# Mutating a minibinder against a DUF1476 domain

A helical phenylalanine, ringed by charged side chains, lay at the heart of the binding site on the target, a DUF1476 domain-containing protein from Planctomycetota. All structures and outcomes below came from computation, not from experiment.

Target sequence: MSESGFERREEGFEAKFQAEGDQKFRLEMRRDKLFAQWVSGQLELSGEDAEDYAKTVIRADLQEPGDQDVIAKVQADLAAKGIEISAAELQEELDLCAEDAAAENG

Starting 89-residue minibinder: HLELDPAKVGAKLERLLYYLKYKAEEKGPEAVRRFYAAVPEIADDFERRVLKYFREVVEAGDETKTFQDVLNRAFFDVADKVAAELGLN

In silico complex, binder last:
């Protein structure tokens, strides 16, 4: 019983670093960075302010699976600056960022 | 009613480990080696905090908190602690 549970735990850790899972996560982080760069341009941020903003986008994505937290956060940030971009338009930009991330990693 | 979901705990730990590995890779191979050496301790700390924070919410009767809130708190507390300890910032 305990030996079996121990083996499952070790296998779980090793599976987390399989090349395919690792690559998927890297593409997600690259996508988020590209998206945050585009949003920073809309917010007229540059330098350290843009870098700090990108961290907030990544942390929002880390909270739950899926894109909804990132989209909602970015939409709220833009709205606070008087910039209205719909969730559908933001999703389209995020999808383009995902395509760009995959192409760069090619 | 706050319910502990073991499958969500496992999934969140996986995401924590990938995130910390990603940060270590940005610093270089020495940081990656330190990360790998710390994996068992990171996993134990995360699971311990999940249980601790879960009990705190239940005992406080805080109806505004979800299990996802418990997971997120444990995730970022461990991530920030480990990044500082291993020099990943």
């Amino acid at each position: 019983m305990s030996e079996s549970g121990f083996e499952r735990r070790e296998e779980g850790f090793e599976a987390k670093f399989q090349a395919e899972g690792d690559q998927k996560f890297r593409l997600e982080m690259r996508r988020d960075k590209l998206f945050a760069q585009w949003v920073s341009g809309q917010l007229e941020l540059s330098g350290e302010d843009a870098e700090d903003y990108a961290k907030t986008v990544i942390r929002a994505d880390l909270q739950e699976p899926g894109d909804q937290d990132v989209i909602a956060k970015v939409q709220a940030d833009l709205a606070a600056k008087g910039i209205e971009i719909s969730a559908a338009e933001l999703q389209e930009e995020l999808d383009l960022c995902a395509e760009d991330a995959a192409a760069e990693n090619g | 009613h706050l319910e502990l979901d073991p499958a969500k705990v496992g999934a969140k730990l996986e995401r924590l480990l990938y995130y910390l590995k990603y940060k270590a890779e940005e610093k270089g191979p020495e940081a990656v080696r330190r990360f790998y050496a710390a994996v068992p301790e990171i996993a134990d700390d995360f699971e311990r905090r999940v249980l601790k924070y879960f009990r705190e919410v239940v005992e406080a009767g805080d109806e505004t908190k979800t299990f996802q809130d418990v997971l997120n708190r444990a995730f970022f507390d461990v991530a920030d602690k480990v990044a500082a300890e291993l020099g990943l910032n």

Binder helix 1 surrounded that residue, target Phe25, while helix 2 reached target Phe13 and Phe17, and helix 3 lay along target Arg59 to Glu64. Each trial mutated the best binder so far, called the parent.

## Trial 1: Tyr22Asp+Glu25Asp

In helix 1, Tyr22 lay against target Phe25 and Met29 and hydrogen-bonded to Lys33, while binder Glu25 paired with target Arg26. The variant ranked lower than the parent. Asp25 kept the salt bridge, but Asp22 only grazed the target, suggesting that the aromatic ring was missed.

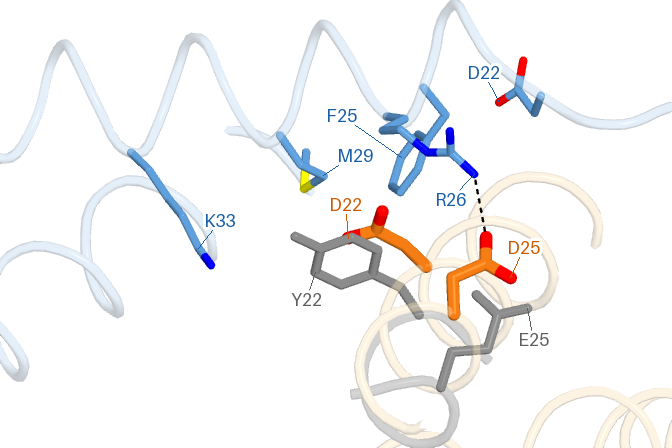
Tyr22Asp+Glu25Asp near target Phe25, Arg26 and Met29, with old side chains gray, new ones orange and target residues blue. In every panel, a dashed line is a polar contact in that particular model; the description keeps to bonds found in a majority of the models.

## Trial 2: Gly10Glu+Lys12Gln+Thr64Ser

Lys12 in helix 1 hydrogen-bonded to the backbone of target Leu62 and Gln63; binder Gly10 and loop residue Thr64 had no lasting contacts. This design scored far below the parent. Glu10 gained a salt bridge to target Lys16, but Gln12 lost the backbone bonds, probably the costlier change.

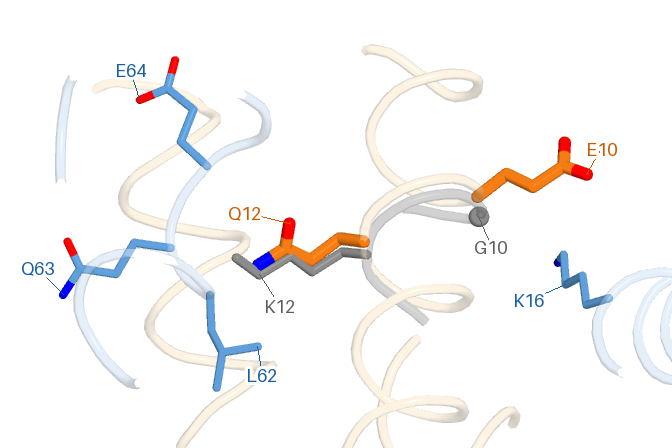
Lys12Gln+Gly10Glu with target Lys16, Leu62 and Gln63.

## Trial 3: Lys21Glu+Ala43Ser+Asp80Glu

Lys21 (helix 1) paired with target Asp22, Asp80 (helix 3) with target Arg59, and Ala43 (helix 2) brushed target Arg9. The modelled interaction got weaker. Glu21 put negative charge beside target Asp22, and the other two residues made no stable contact, so broken charge pairing was a likely cause.

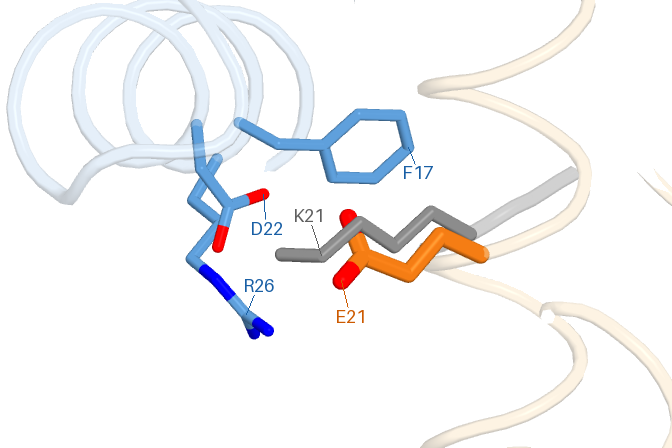
Lys21Glu beside target Phe17, Asp22 and Arg26.

## Trial 4: Gly10Gln+Phe76Glu

Phe76 in helix 3 rested on target Arg59, Leu62 and Gln63, whereas binder Gly10 had no partner. The pair ranked worse. The binder shifted, with Gln10 touching target Phe13 and Glu76 pairing with target Arg59. These gains apparently could not replace the ring's packing.

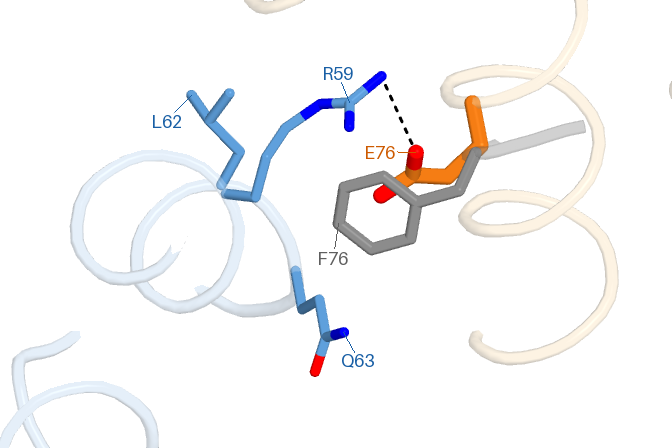
Phe76Glu with target Arg59, Leu62 and Gln63.

## Trial 5: Tyr19Pro+Lys21Arg+Asp80Tyr

Tyr19 spanned target Phe25 and Leu62, and binder Lys21 and Asp80 formed salt bridges to target Asp22 and Arg59. The result ranked far lower. The complex could not be modelled reliably; proline may have disrupted helix 1, though its effect was not isolated.

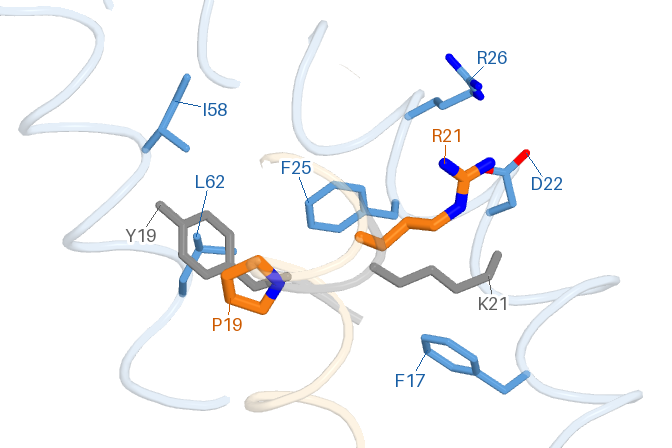
Lys21Arg+Tyr19Pro near target Asp22, Phe25 and Leu62.

## Trial 6: Tyr22Phe+Ala43Val+Asp80Met

Tyr22 contacted target Phe25, Met29 and Lys33, binder Ala43 skimmed target Arg9, and Asp80 paired with target Arg59. The variant scored far below the parent. Its placement was too uncertain to read contacts, leaving the cause open, although methionine cannot form a salt bridge.

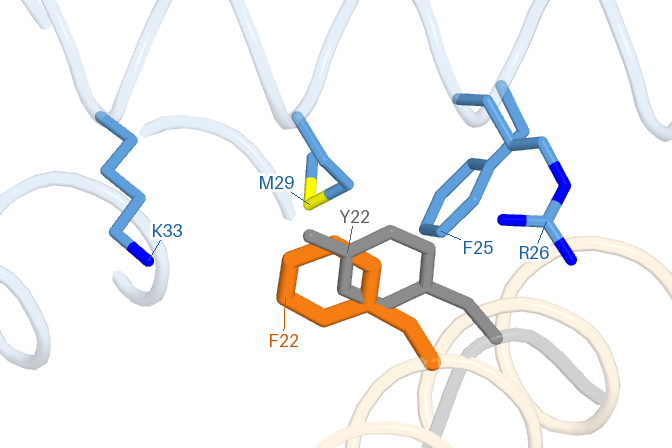
Tyr22Phe with target Phe25, Met29 and Lys33.

## Trial 7: Lys12Asn+Phe76Tyr

Lys12 and Phe76 both engaged target Leu62 and Gln63, through backbone hydrogen bonds and packing respectively. This design was expected to be a much weaker binder. No dependable arrangement emerged. Asparagine may have been too short, or the added hydroxyl hard to accommodate.

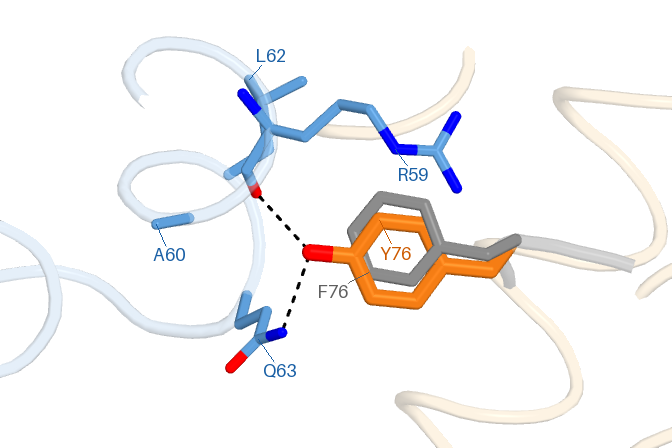
Phe76Tyr beside target Arg59, Leu62 and Gln63.

## Trial 8: Leu17Val+Tyr18Trp+Phe75Met

In helix 1, Leu17 touched target Phe13, and Tyr18 covered target Phe17, Gly21, Asp22 and Phe25; in helix 3, Phe75 met target Leu62. The ranking was about the same, and the parent stayed. Val17 lost contact, but Trp18 retained most of the tyrosine's footprint and Met75 still reached target Leu62, suggesting tolerance for other bulky side chains.

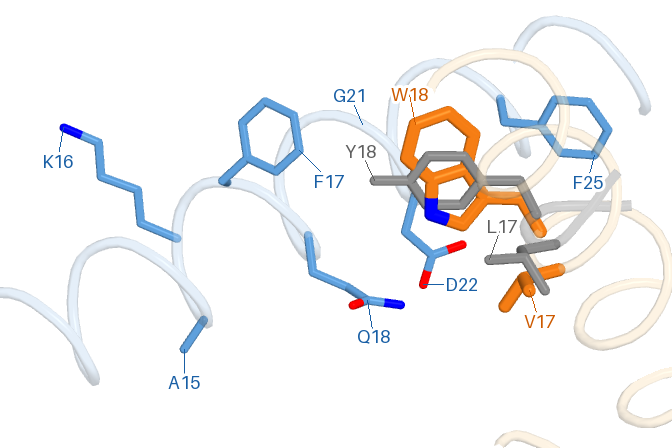
Tyr18Trp+Leu17Val near target Phe17, Gly21 and Phe25.

## Trial 9: Tyr22Trp+Ala38Lys

Tyr22 sat against target Phe25, Met29 and Lys33, while Ala38 in helix 2 had no partner. The design ranked higher and became the parent. Trp22 covered the same residues without the hydrogen bond to target Lys33, and binder Lys38 made no lasting contact. The larger ring may have fitted this surface better, but neither mutation was tested alone.

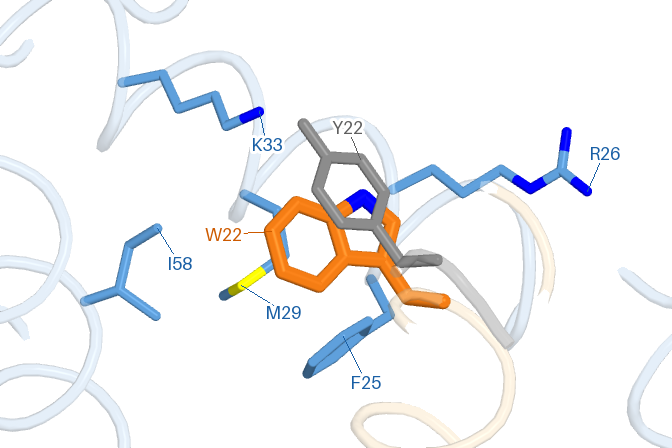
Tyr22Trp with target Phe25, Met29 and Lys33.

## Trial 10: Leu17Glu+Asp44Phe+Phe75Ser

Leu17 leaned on target Phe13 and Phe75 on target Leu62; Asp44 in helix 2 grazed target Arg9. The modelled interaction weakened. Glu17 paired with target Lys16 and touched target Phe17, but binder Phe44 and Ser75 engaged nothing. Uncovering the hydrophobic target Leu62 plausibly contributed.

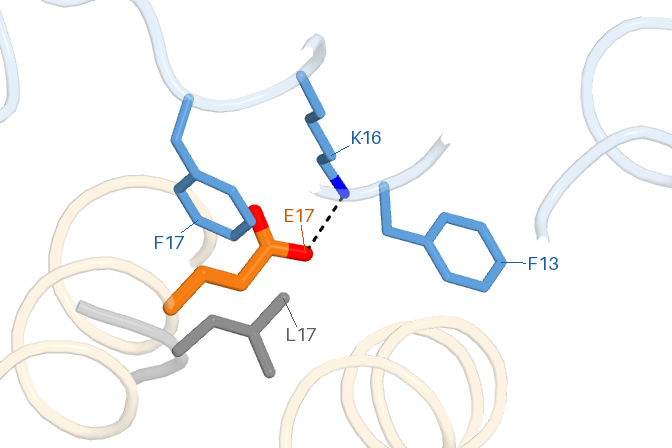
Leu17Glu near target Phe13, Lys16 and Phe17.

## Trial 11: Tyr18Phe+Asp44Gln+Asn72Asp

Tyr18 lay over target Gly21 and its neighbours, Asp44 brushed target Arg9, and Asn72 in helix 3 touched target Gln63. The variant scored about level with the parent and was not kept. Phe18 and Asp72 preserved their positions' contacts, and Gln44 made none. The tyrosine hydroxyl therefore seemed dispensable.

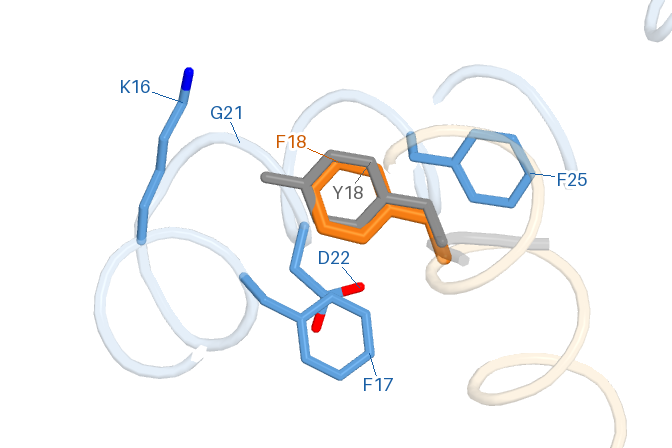
Tyr18Phe with target Phe17, Gly21, Asp22 and Phe25.

## Trial 12: Glu14Asp+Glu47Lys+Phe76Asn

Glu14 (helix 1) paired with target Lys16, Glu47 (helix 2) engaged target Phe6 and Arg9, and binder Phe76 covered target Arg59, Leu62 and Gln63. The combination ranked far worse. Asp14 kept its salt bridge, Lys47 lost contact, and Asn76 only hydrogen-bonded to target Gln63. As in trial 4, losing the ring was a plausible cost, perhaps compounded by the charge reversal.

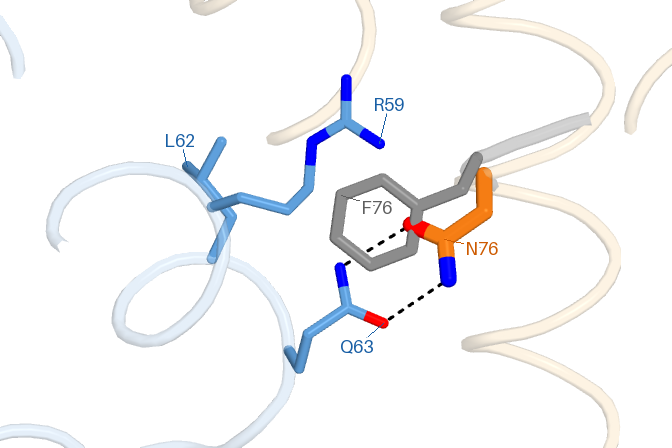
Phe76Asn beside target Arg59, Leu62 and Gln63.

## Trial 13: Glu25Asp+Tyr36Ala+Phe67Leu

Glu25 sat near the like-charged target Asp22, Tyr36 in helix 2 touched target Glu14 and Phe17, and Phe67 in helix 3 had no target partner. Scoring above the parent, this design replaced it. Asp25 remained near target Asp22, and neither Ala36 nor Leu67 made steady contact, so the contacts did not explain the gain.

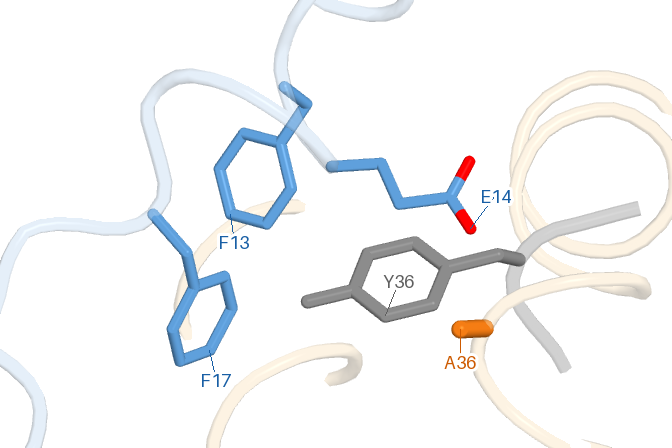
Tyr36Ala near target Phe13, Glu14 and Phe17.

## Trial 14: Leu17Phe+Asp25Met

Leu17 now nestled against target Phe13 and Phe17, and binder Asp25 bordered target Asp22. The variant was expected to be a weaker binder. The new phenylalanine lost contact, Met25 scarcely reached target Arg26, and binder Tyr18 and Lys21 came away from target Phe17. Poorer packing seemingly outweighed any relief from repulsion.

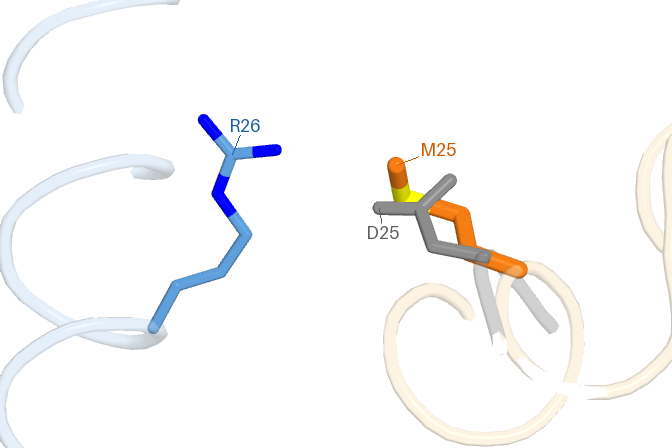
Asp25Met beside target Arg26.

## Trial 15: Tyr18Leu+Trp22Tyr+Ala36Met

Tyr18 and Trp22 together lined the target from Phe17 to Lys33; binder Ala36 had no partner. The design ranked lower. Met36 reached target Phe17, but Leu18 gave up target Phe17 and Gly21, and binder Tyr22 lost target Lys33. The smaller helix 1 side chains probably covered too little.

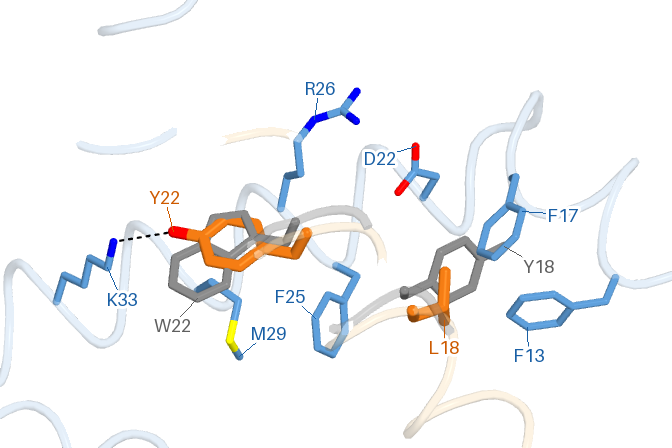
Tyr18Leu+Trp22Tyr with target Phe17, Phe25 and Lys33.

## Trial 16: Trp22Val+Ala36Asn

Trp22 spread across target Phe25, Arg26, Met29 and Lys33, while binder Ala36 stood clear. The modelled interaction became much weaker. Asn36 found no partner, and Val22 fell short of target Met29 and Lys33, again suggesting a need for size at position 22.

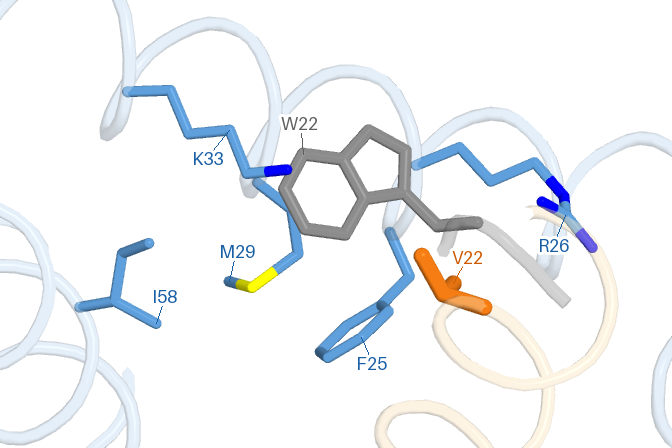
Trp22Val near target Phe25, Arg26, Met29 and Lys33.

## Trial 17: Arg15Tyr+Asp25Asn+Ala43Asp

Arg15 in helix 1 lay on target Phe25 and formed salt bridges to target Glu28 and Asp61, also bonding to the latter's backbone. Binder Asp25 neighboured target Asp22, and Ala43 had no partner. The variant ranked far below the parent. It could not be placed with confidence; removing arginine from its acidic partners was a likely but unproven cause.

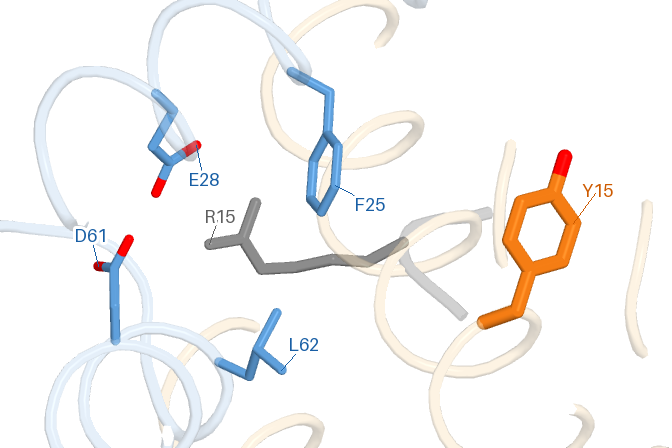
Arg15Tyr, laid onto the parent's pose, with target Phe25, Glu28 and Asp61.

## Trial 18: Trp22Tyr+Ala36Tyr

These mutations restored starting residues in place of Trp22, which spanned target Phe25 to Lys33, and the unengaged Ala36. The design scored below the parent. Tyr22 hydrogen-bonded to target Lys33, and Tyr36 regained target Glu14 and Phe17. The result fitted a preference for tryptophan at 22, a cost of tyrosine at 36, or both.

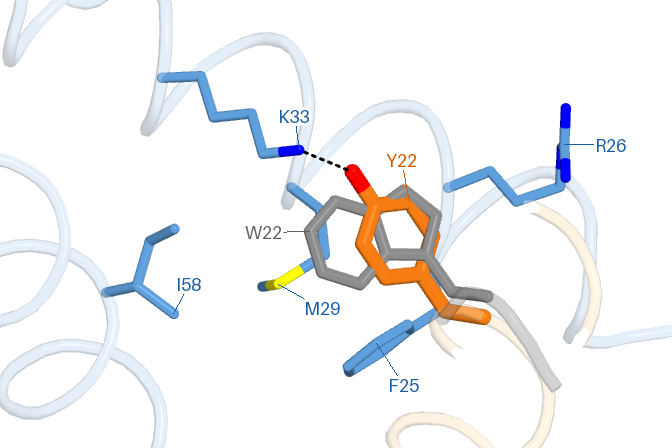
Trp22Tyr with target Phe25, Met29 and Lys33.

## The final design

The best design came from trial 13 and carried Tyr22Trp+Glu25Asp+Tyr36Ala+Ala38Lys+Phe67Leu. It ranked far better than the start, with a confidently predicted interface.

Final sequence: HLELDPAKVGAKLERLLYYLKWKADEKGPEAVRRFAAKVPEIADDFERRVLKYFREVVEAGDETKTLQDVLNRAFFDVADKVAAELGLN

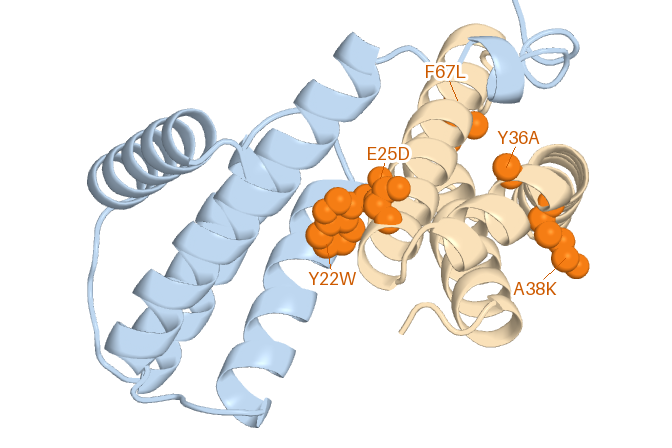
The final complex, with the target pale blue, the binder pale orange and side chains that differ from the start as orange spheres.

## What this target wants

The predictions favored large aromatics along binder helix 1: tryptophan at 22, reaching across target Phe25, Arg26, Met29 and Lys33, and a ring at 18, where tyrosine, phenylalanine and tryptophan appeared comparable. Around target Leu62, they favored keeping binder Tyr19, Phe76 and a hydrophobic residue at 75.

The higher-ranking designs surrounded this packing with polar contacts: binder Arg15 to target Glu28 and Asp61, binder Lys21 to target Asp22, binder Asp80 to target Arg59, and binder Lys12 to the target backbone. Contact from position 36 appeared unnecessary.

Because mutations always came in groups, these preferences remained inferences. The predictions argued against small residues at 22, polar replacements at 76, proline within helix 1, and trading hydrophobic packing for a new salt bridge.